Side-chain and backbone recognition of a lactococcin 972 family bacteriocin

A surface built mostly of β-strands poses an awkward chemical problem. Hydrophobic, polar and charged groups lie side by side, and a binder must cover the first while repaying the others for any water it displaces. The target here, a lactococcin 972 family bacteriocin from Streptosporangiaceae, presents such a surface to an 85-residue minibinder. All structures and binding effects described are computed, and none has been measured.

Target sequence: MARNLLRVLLPALAAGAIVAGGGTAALADGPTEGSVVLDAPGGGVTTLEVKNVGGGQWHYGTSLTEGFSNYYHERNCHGSSAVSGRNYVQDYDVPRLQWSRAGVWRDGKATIEAYWRNTC

Starting binder: QVVDVSEDDLKKESKEPPKDATLTSPQATHAEATDGTKMMVAFGKDKDGNDVILVYYLDEDGNNEQLVIASGENYAKLKKVIEAQ

Backbone model:
């Protein structure tokens, strides 16, 4: 189990960061996935955020009635997901140069969690 | 807040690609199109620094859409709703 996962430990380095002569590893991509929890339970604040993460662009946000996670990557296949309580949408294994888009209706007063990844 | 716009018109007018836009404020406003589509809308800038409005909504199939609306009639209508808050 763990040994097989270690064999693929550096796919991002192999895919996008093999640079002859440089001493710099391909650490510019940073983490391969991330998430955020938006709003306290029963929250009413509408927010939108745009961030560059994992070498891609992440748009996420929430309102009283919905939340979303959209992720775009120019070089990697990638994905995003959004969850609110029992409601869950994922859009994984999206080809490069296309948007991964996941949105959910808020489940009652539950929070919204938005997730991105730069792998498939 | 109902805005005299439709999903179809906004989709036809949207700039591509959305990845080139940034928000100018983290606060967003709810708006409702005349067809009942509920949207989150906020002011932003495109890659050239021009004012745009970012629009996010779930379509009838449950897909999350994102649009970038540049200046024009629909921009002006959305701007009025955001500023009326």

Every edit is made in the binder. Each variant is built from the running best, initially the starting binder, and compared with it.

(1) The first variant combines K19M and Q66F. Binder K19, in a loop, lies against target Y72 and W99, forms a salt bridge with E74 and shares a backbone hydrogen bond with Q57. Binder Q66, in strand 4, hydrogen-bonds to target N70 and touches W99. This form is predicted to grip the target far less tightly and is set aside. No reliable bound arrangement emerges. Both new side chains lack the polar groups of the old ones, a plausible cost that cannot be assigned to either alone.

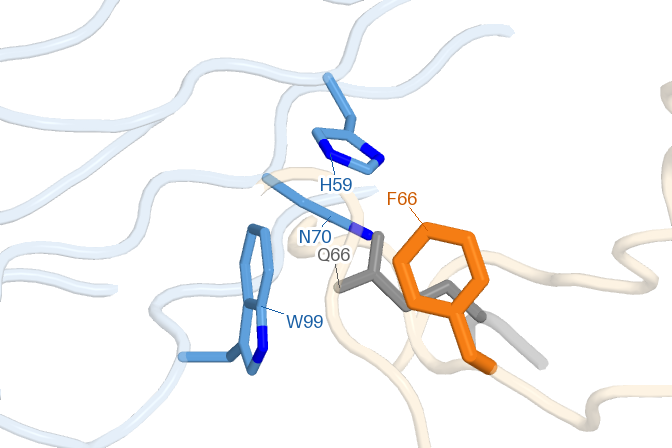
Q66F beside target H59, N70 and W99, with the old side chain gray, the new one orange and target residues blue, as in all the close-ups. Dashes in these pictures mark polar contacts in a single prediction; the discussion ignores those that don't recur across predictions.

(2) T29L and E65S are made together. Binder T29, in strand 1, only grazes target T46, while E65, in strand 4, forms a salt bridge with target R101. Predicted binding improves, and this variant becomes the running best. L29 still only grazes T46, and S65 keeps just a faint contact with R101. The salt bridge is evidently dispensable, but the contacts explain neither the gain nor which edit supplies it.

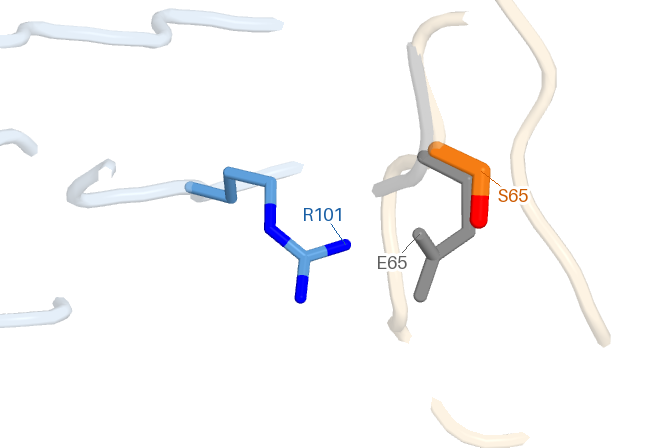
E65S beside target R101.

(3) L23K alters a loop leucine that rests on target L48, E49 and V50. The variant is flagged as probably far looser than the running best, and no dependable complex is obtained. Although lysine might in principle pair with E49, the leucine probably serves to cover the hydrophobic residues on either side, where a charge is costly to bury.

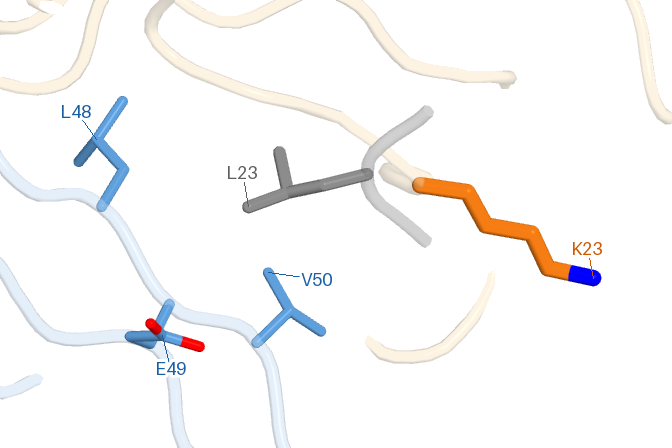
L23K beside target L48, E49 and V50.

(4) N64S shortens a strand 4 residue that touches target F68 and G103, hydrogen-bonds to N70 and makes a backbone hydrogen bond with R101. The modelled association is strongly disfavored relative to the running best. Serine keeps those hydrogen bonds but lies against target R101 and A102 instead. The binder shifts, and its L58 loses a backbone hydrogen bond to target E66. Asparagine's reach toward F68 may therefore help to seat the binder.

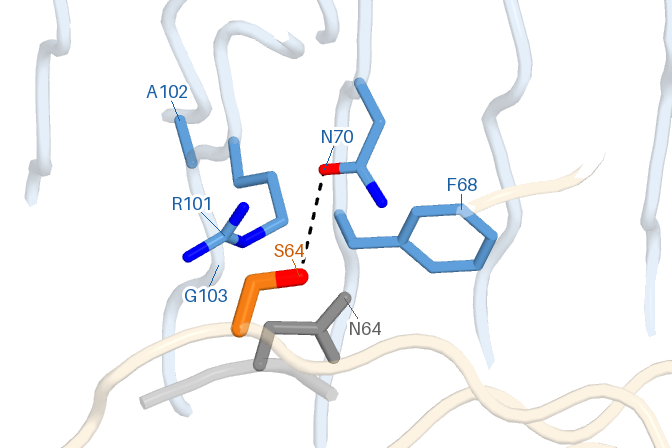
N64S among target F68, N70, R101, A102 and G103.

(5) A28G removes a methyl group in strand 1, where alanine touches target T46 and L48. In silico, the edit should raise affinity, and it is carried forward with T29L and E65S. G28 now hydrogen-bonds to target T46, main chain to main chain, and similar bonds join binder P26 to target L48 and binder H30 to target G44. Binder K19 gains contact with target W99, while binder L58 loses its backbone bond to target E66. The methyl group seems to have held the two chains apart, so that removing it lets them pair as strands do in a sheet.

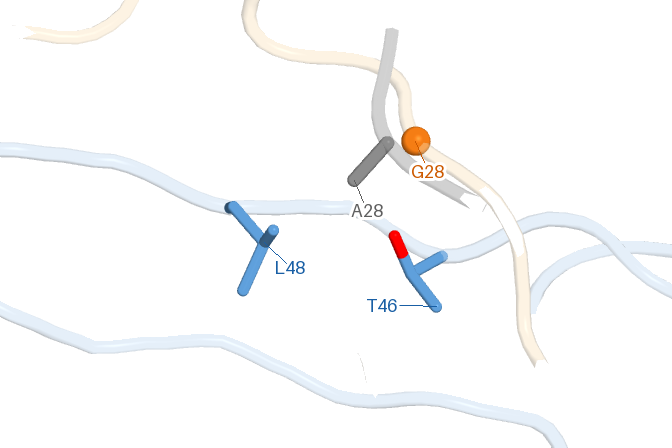
A28G beside target T46 and L48.

(6) Y56F deletes the hydroxyl of a strand 3 tyrosine that sits against target L48, H59 and F68 and hydrogen-bonds to H59. The variant's predicted affinity falls sharply, and its placement on the target becomes uncertain. Since the ring is retained, the hydroxyl's bond to H59 is the likeliest missing element.

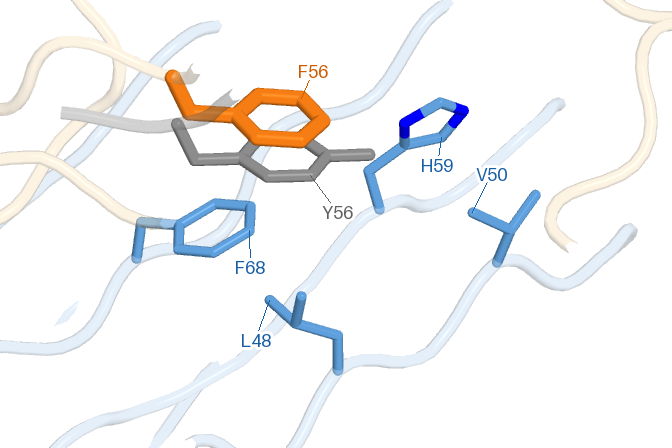
Y56F among target L48, V50, H59 and F68.

(7) The next variant pairs P26H with M39Y. Binder P26, in the loop before strand 1, has a main-chain bond to target L48, and M39, in strand 2, only brushes target E66. The computed grip is much weaker. H26 hydrogen-bonds to target E49, and Y39 finds no lasting partner. The binder moves, bringing its Q66 against target R101, but its L23 leaves target E49 and its G28 loses the bonds to target T46. Disrupted strand pairing is a likely cause, though either edit could be responsible.

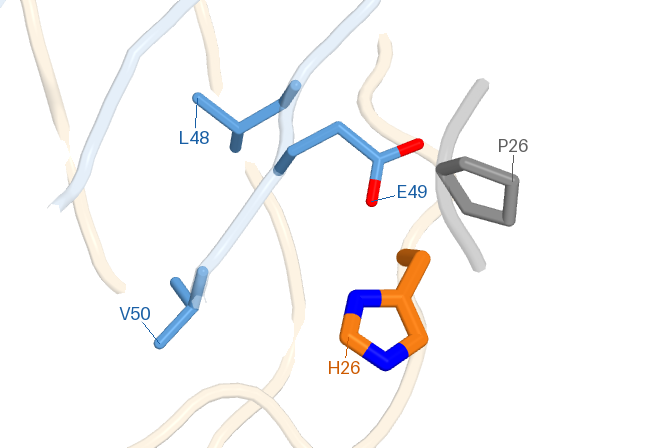
P26H beside target L48, E49 and V50.

(8) Q27M is combined with the reversion S65E. Binder Q27, in strand 1, lies against target V45, and S65 is in slight contact with target R101. Binding is predicted to be greatly weakened relative to the running best. M27 keeps the V45 contact and E65 restores the salt bridge, yet the binder shifts, losing hydrogen bonds from its P26, G28 and H30 to target L48, T46 and T65, respectively. The recovered charge pair apparently cannot offset these losses, whichever edit causes them.

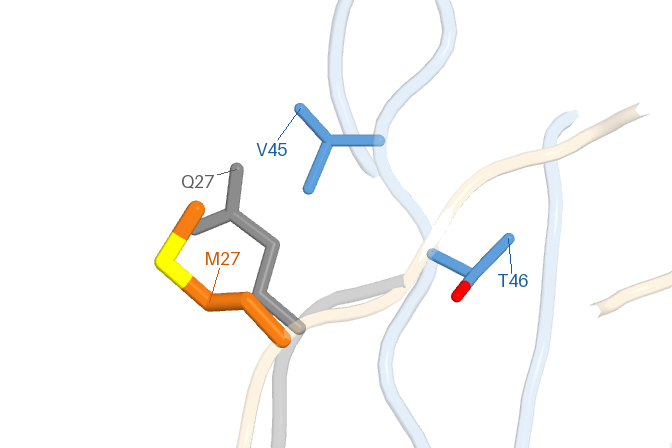
Q27M beside target V45 and T46.

(9) H30T and M40F change neighboring strands. Binder H30 pairs with the backbone of target G44, and both touches and hydrogen-bonds to S63 and T65. Binder M40, in strand 2, nestles among target T46, L48, T62, S63, E66 and F68. The variant is probably far looser than the running best, with no credible docked structure. Threonine may be too short to replace histidine, or phenylalanine too bulky to replace methionine, but the effects are not separated.

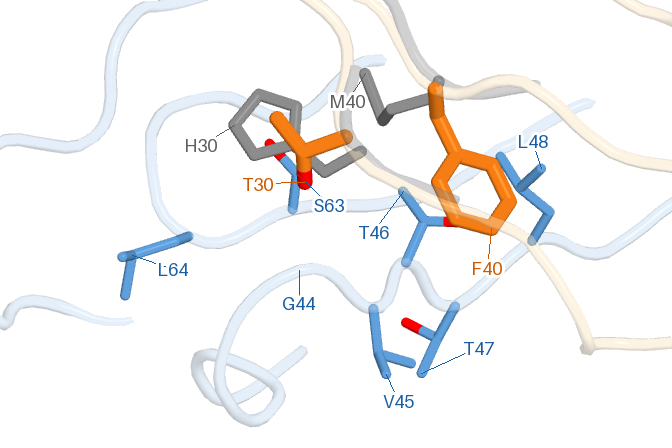
H30T and M40F near target G44, V45, T46, T47, L48, S63 and L64.

(10) L58N puts an amide in place of a strand 3 leucine that covers target G103, V104 and W105. The predicted association is heavily disfavored. Asparagine touches target E66, G103 and W105 and hydrogen-bonds to the V104 backbone, and binder G62 gains a main-chain bond to target G103. However, binder P26 loses its bond to target L48, and binder H30 its close fit with target G44 and S63. The added polar bonds seem a poor exchange for hydrophobic cover and a well-seated strand 1.

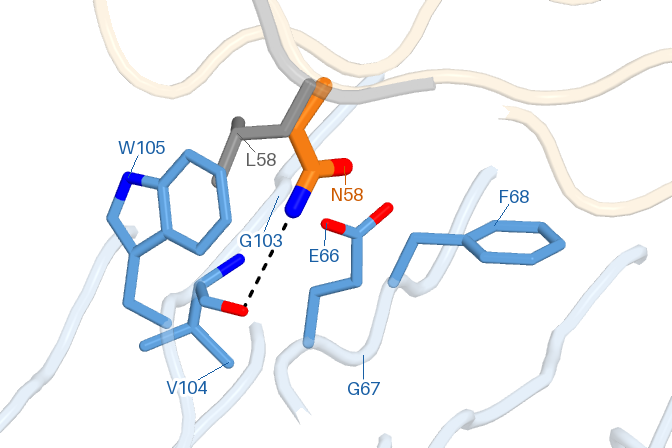
L58N among target E66, F68, G103, V104 and W105.

(11) M40A trims the methionine that spans the target surface from T46 and L48 to E66 and F68. By computation, this should lower affinity substantially, and the complex is no longer well defined. A methyl group probably leaves much of that space unfilled.

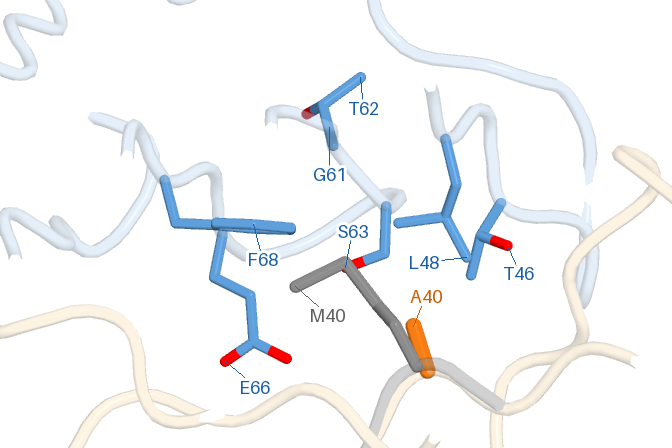
M40A among target T46, L48, T62, S63, E66 and F68.

(12) Y56H exchanges the tyrosine beside target L48, H59 and F68 for a smaller, more polar ring. Expected affinity drops steeply, and no trustworthy binding mode is found. Histidine can hydrogen-bond, but probably not from as far out as the tyrosine hydroxyl. Together with Y56F, this suggests a need for both the ring and a well-placed polar tip.

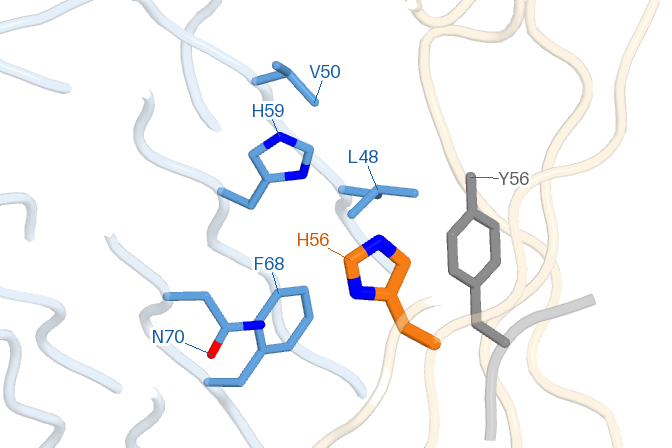
Y56H among target L48, V50, H59, F68 and N70.

(13) K19A truncates the lysine that, in the running best, lies along target Y72 and W99 and has a backbone bond with Q57. This form is modelled as holding the target far less tightly. Alanine keeps the Q57 and Y72 contacts but not W99, and binder K38 loses target W105. The running best shows no salt bridge at position 19, so lysine's long aliphatic stem may be what matters against these aromatic rings.

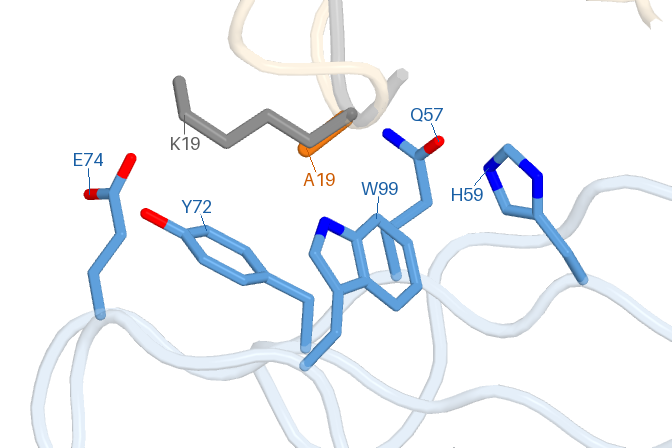
K19A near target Q57, H59, Y72, E74 and W99.

(14) K38M changes a strand 2 lysine that rests against target W105. The prediction is for greatly weakened binding, without a settled position for the binder. Methionine has similar length but no charge, so attraction to the tryptophan ring or to nearby target E66 may be missed, although the contacts establish neither.

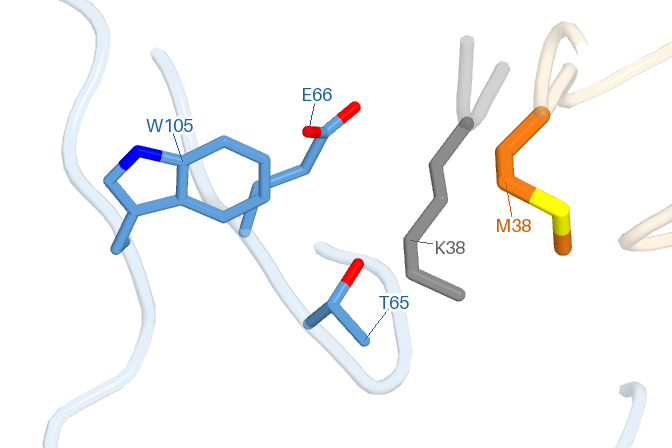
K38M near target T65, E66 and W105.

(15) H30R lengthens the strand 1 residue that pairs with target G44 and hydrogen-bonds to S63 and T65. It is flagged as probably much looser than the running best. Arginine retains the G44 and T65 bonds, and binder P17 and P18 gain contact with target W99 and H59, respectively. The S63 bond and the snug fit against T65 disappear. A compact ring may suit this target loop better than a flexible cation, though these modest changes do not fully explain so large a loss.

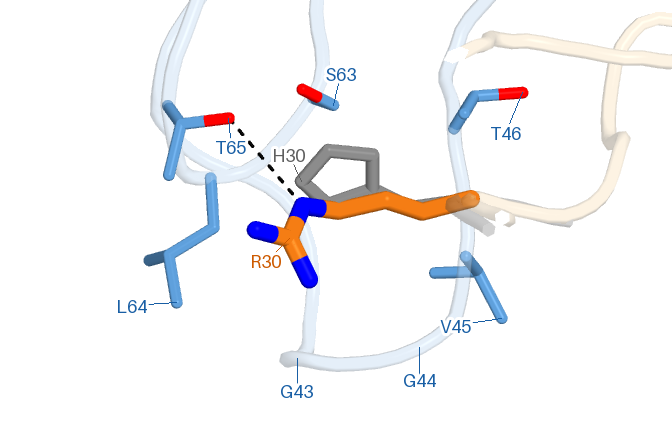
H30R near target G44, V45, T46, S63, L64 and T65.

(16) P26S is made with Y56D, altering both the proline bonded to the backbone of target L48 and the tyrosine against target L48, H59 and F68. Association is computed to be far less favorable, and no convincing complex forms. Aspartate removes the ring and puts a charge beside hydrophobic residues. Given the other edits at position 56, that could suffice, but P26S may contribute.

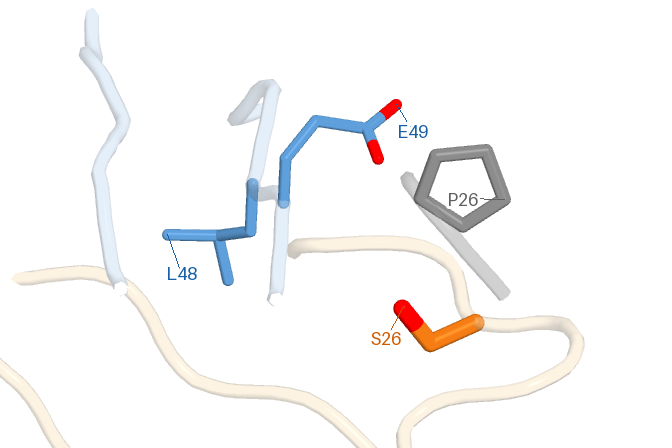
P26S beside target L48 and E49.

(17) L58S places a small polar residue where leucine meets target G103, V104 and W105. In silico, affinity should fall markedly, and the binder's location is left in doubt. As with asparagine, the likely cost is the loss of a hydrophobic side chain beside W105.

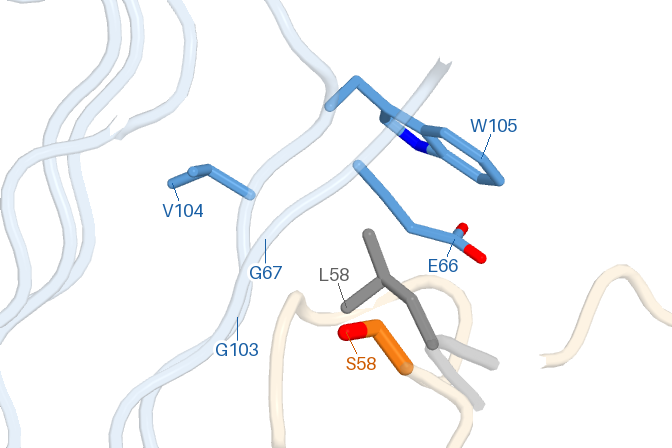
L58S among target E66, G103, V104 and W105.

(18) M40L keeps a hydrophobic residue at the position facing target T46, L48, T62, S63, E66 and F68. Predicted affinity decreases greatly, and no bound structure can be assigned with confidence. With alanine also disfavored, hydrophobicity alone appears insufficient. Methionine's long, unbranched chain probably reaches where a branched one cannot.

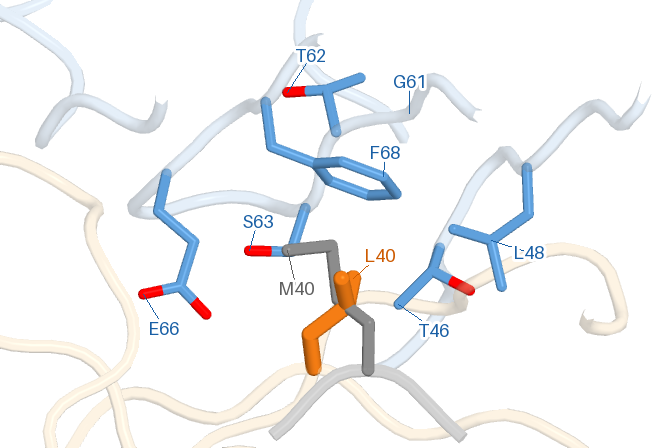
M40L among target T46, L48, T62, S63, E66 and F68.

(19) P26S is paired with the reversion L29T. Binder P26 has its main-chain bond to target L48, while L29 only skims target G44 and T46. This form is expected to grip far less tightly. S26 merely brushes target L48 and E49, T29 brushes T46, and the backbone bonds of binder G28 and H30 to target T46 and G44 vanish. Proline's rigidity or leucine's support of the strand may maintain the pairing, but neither is tested alone.

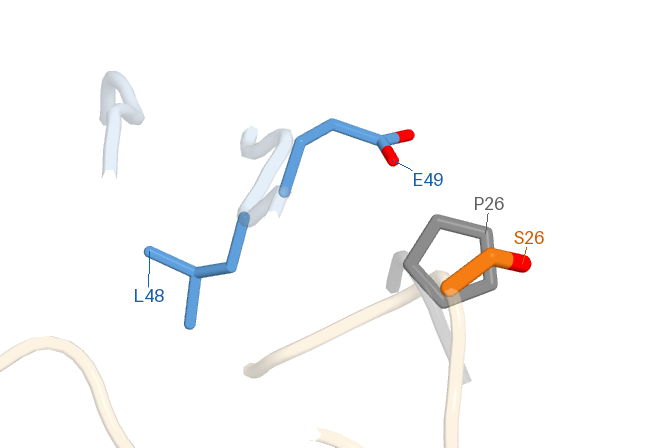
P26S next to target L48 and E49.

The best design overall is variant 5, carrying A28G, T29L and E65S. It is predicted to bind far better than the starting binder, with a confidently modelled interface.

Final binder: QVVDVSEDDLKKESKEPPKDATLTSPQGLHAEATDGTKMMVAFGKDKDGNDVILVYYLDEDGNNSQLVIASGENYAKLKKVIEAQ

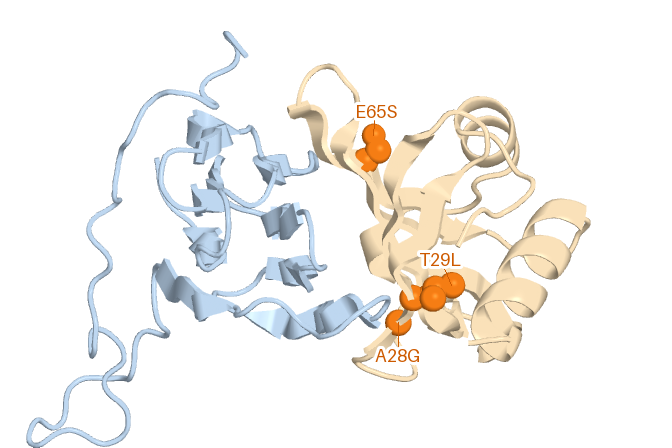
The whole final complex, with the target pale blue, the binder pale orange and the side chains that differ from the start as orange spheres.

The predictions favor a binder that pairs its main chain with target G44, T46 and L48. Glycine at binder position 28 allows this close approach, and histidine at 30 adds bonds to target S63 and T65. Proline at 26, leucine at 29 and serine at 65 belong to the favored design, though their individual contributions are unresolved.

The other favored binder side chains are methionine at 40, reaching target L48 and F68, tyrosine at 56, bonded to target H59, and leucines at 23 and 58, covering target L48 and V50 and target V104 and W105, respectively. Around them, the models prefer lysines at binder 19 and 38 against the target's aromatic rings and asparagine at 64 against target F68, with glutamine retained at 66 beside target N70. They disfavor polar replacements for those leucines, shortening or branching at 40, loss of the tyrosine hydroxyl, and any new hydrogen bond or salt bridge that comes at the expense of the strand pairing.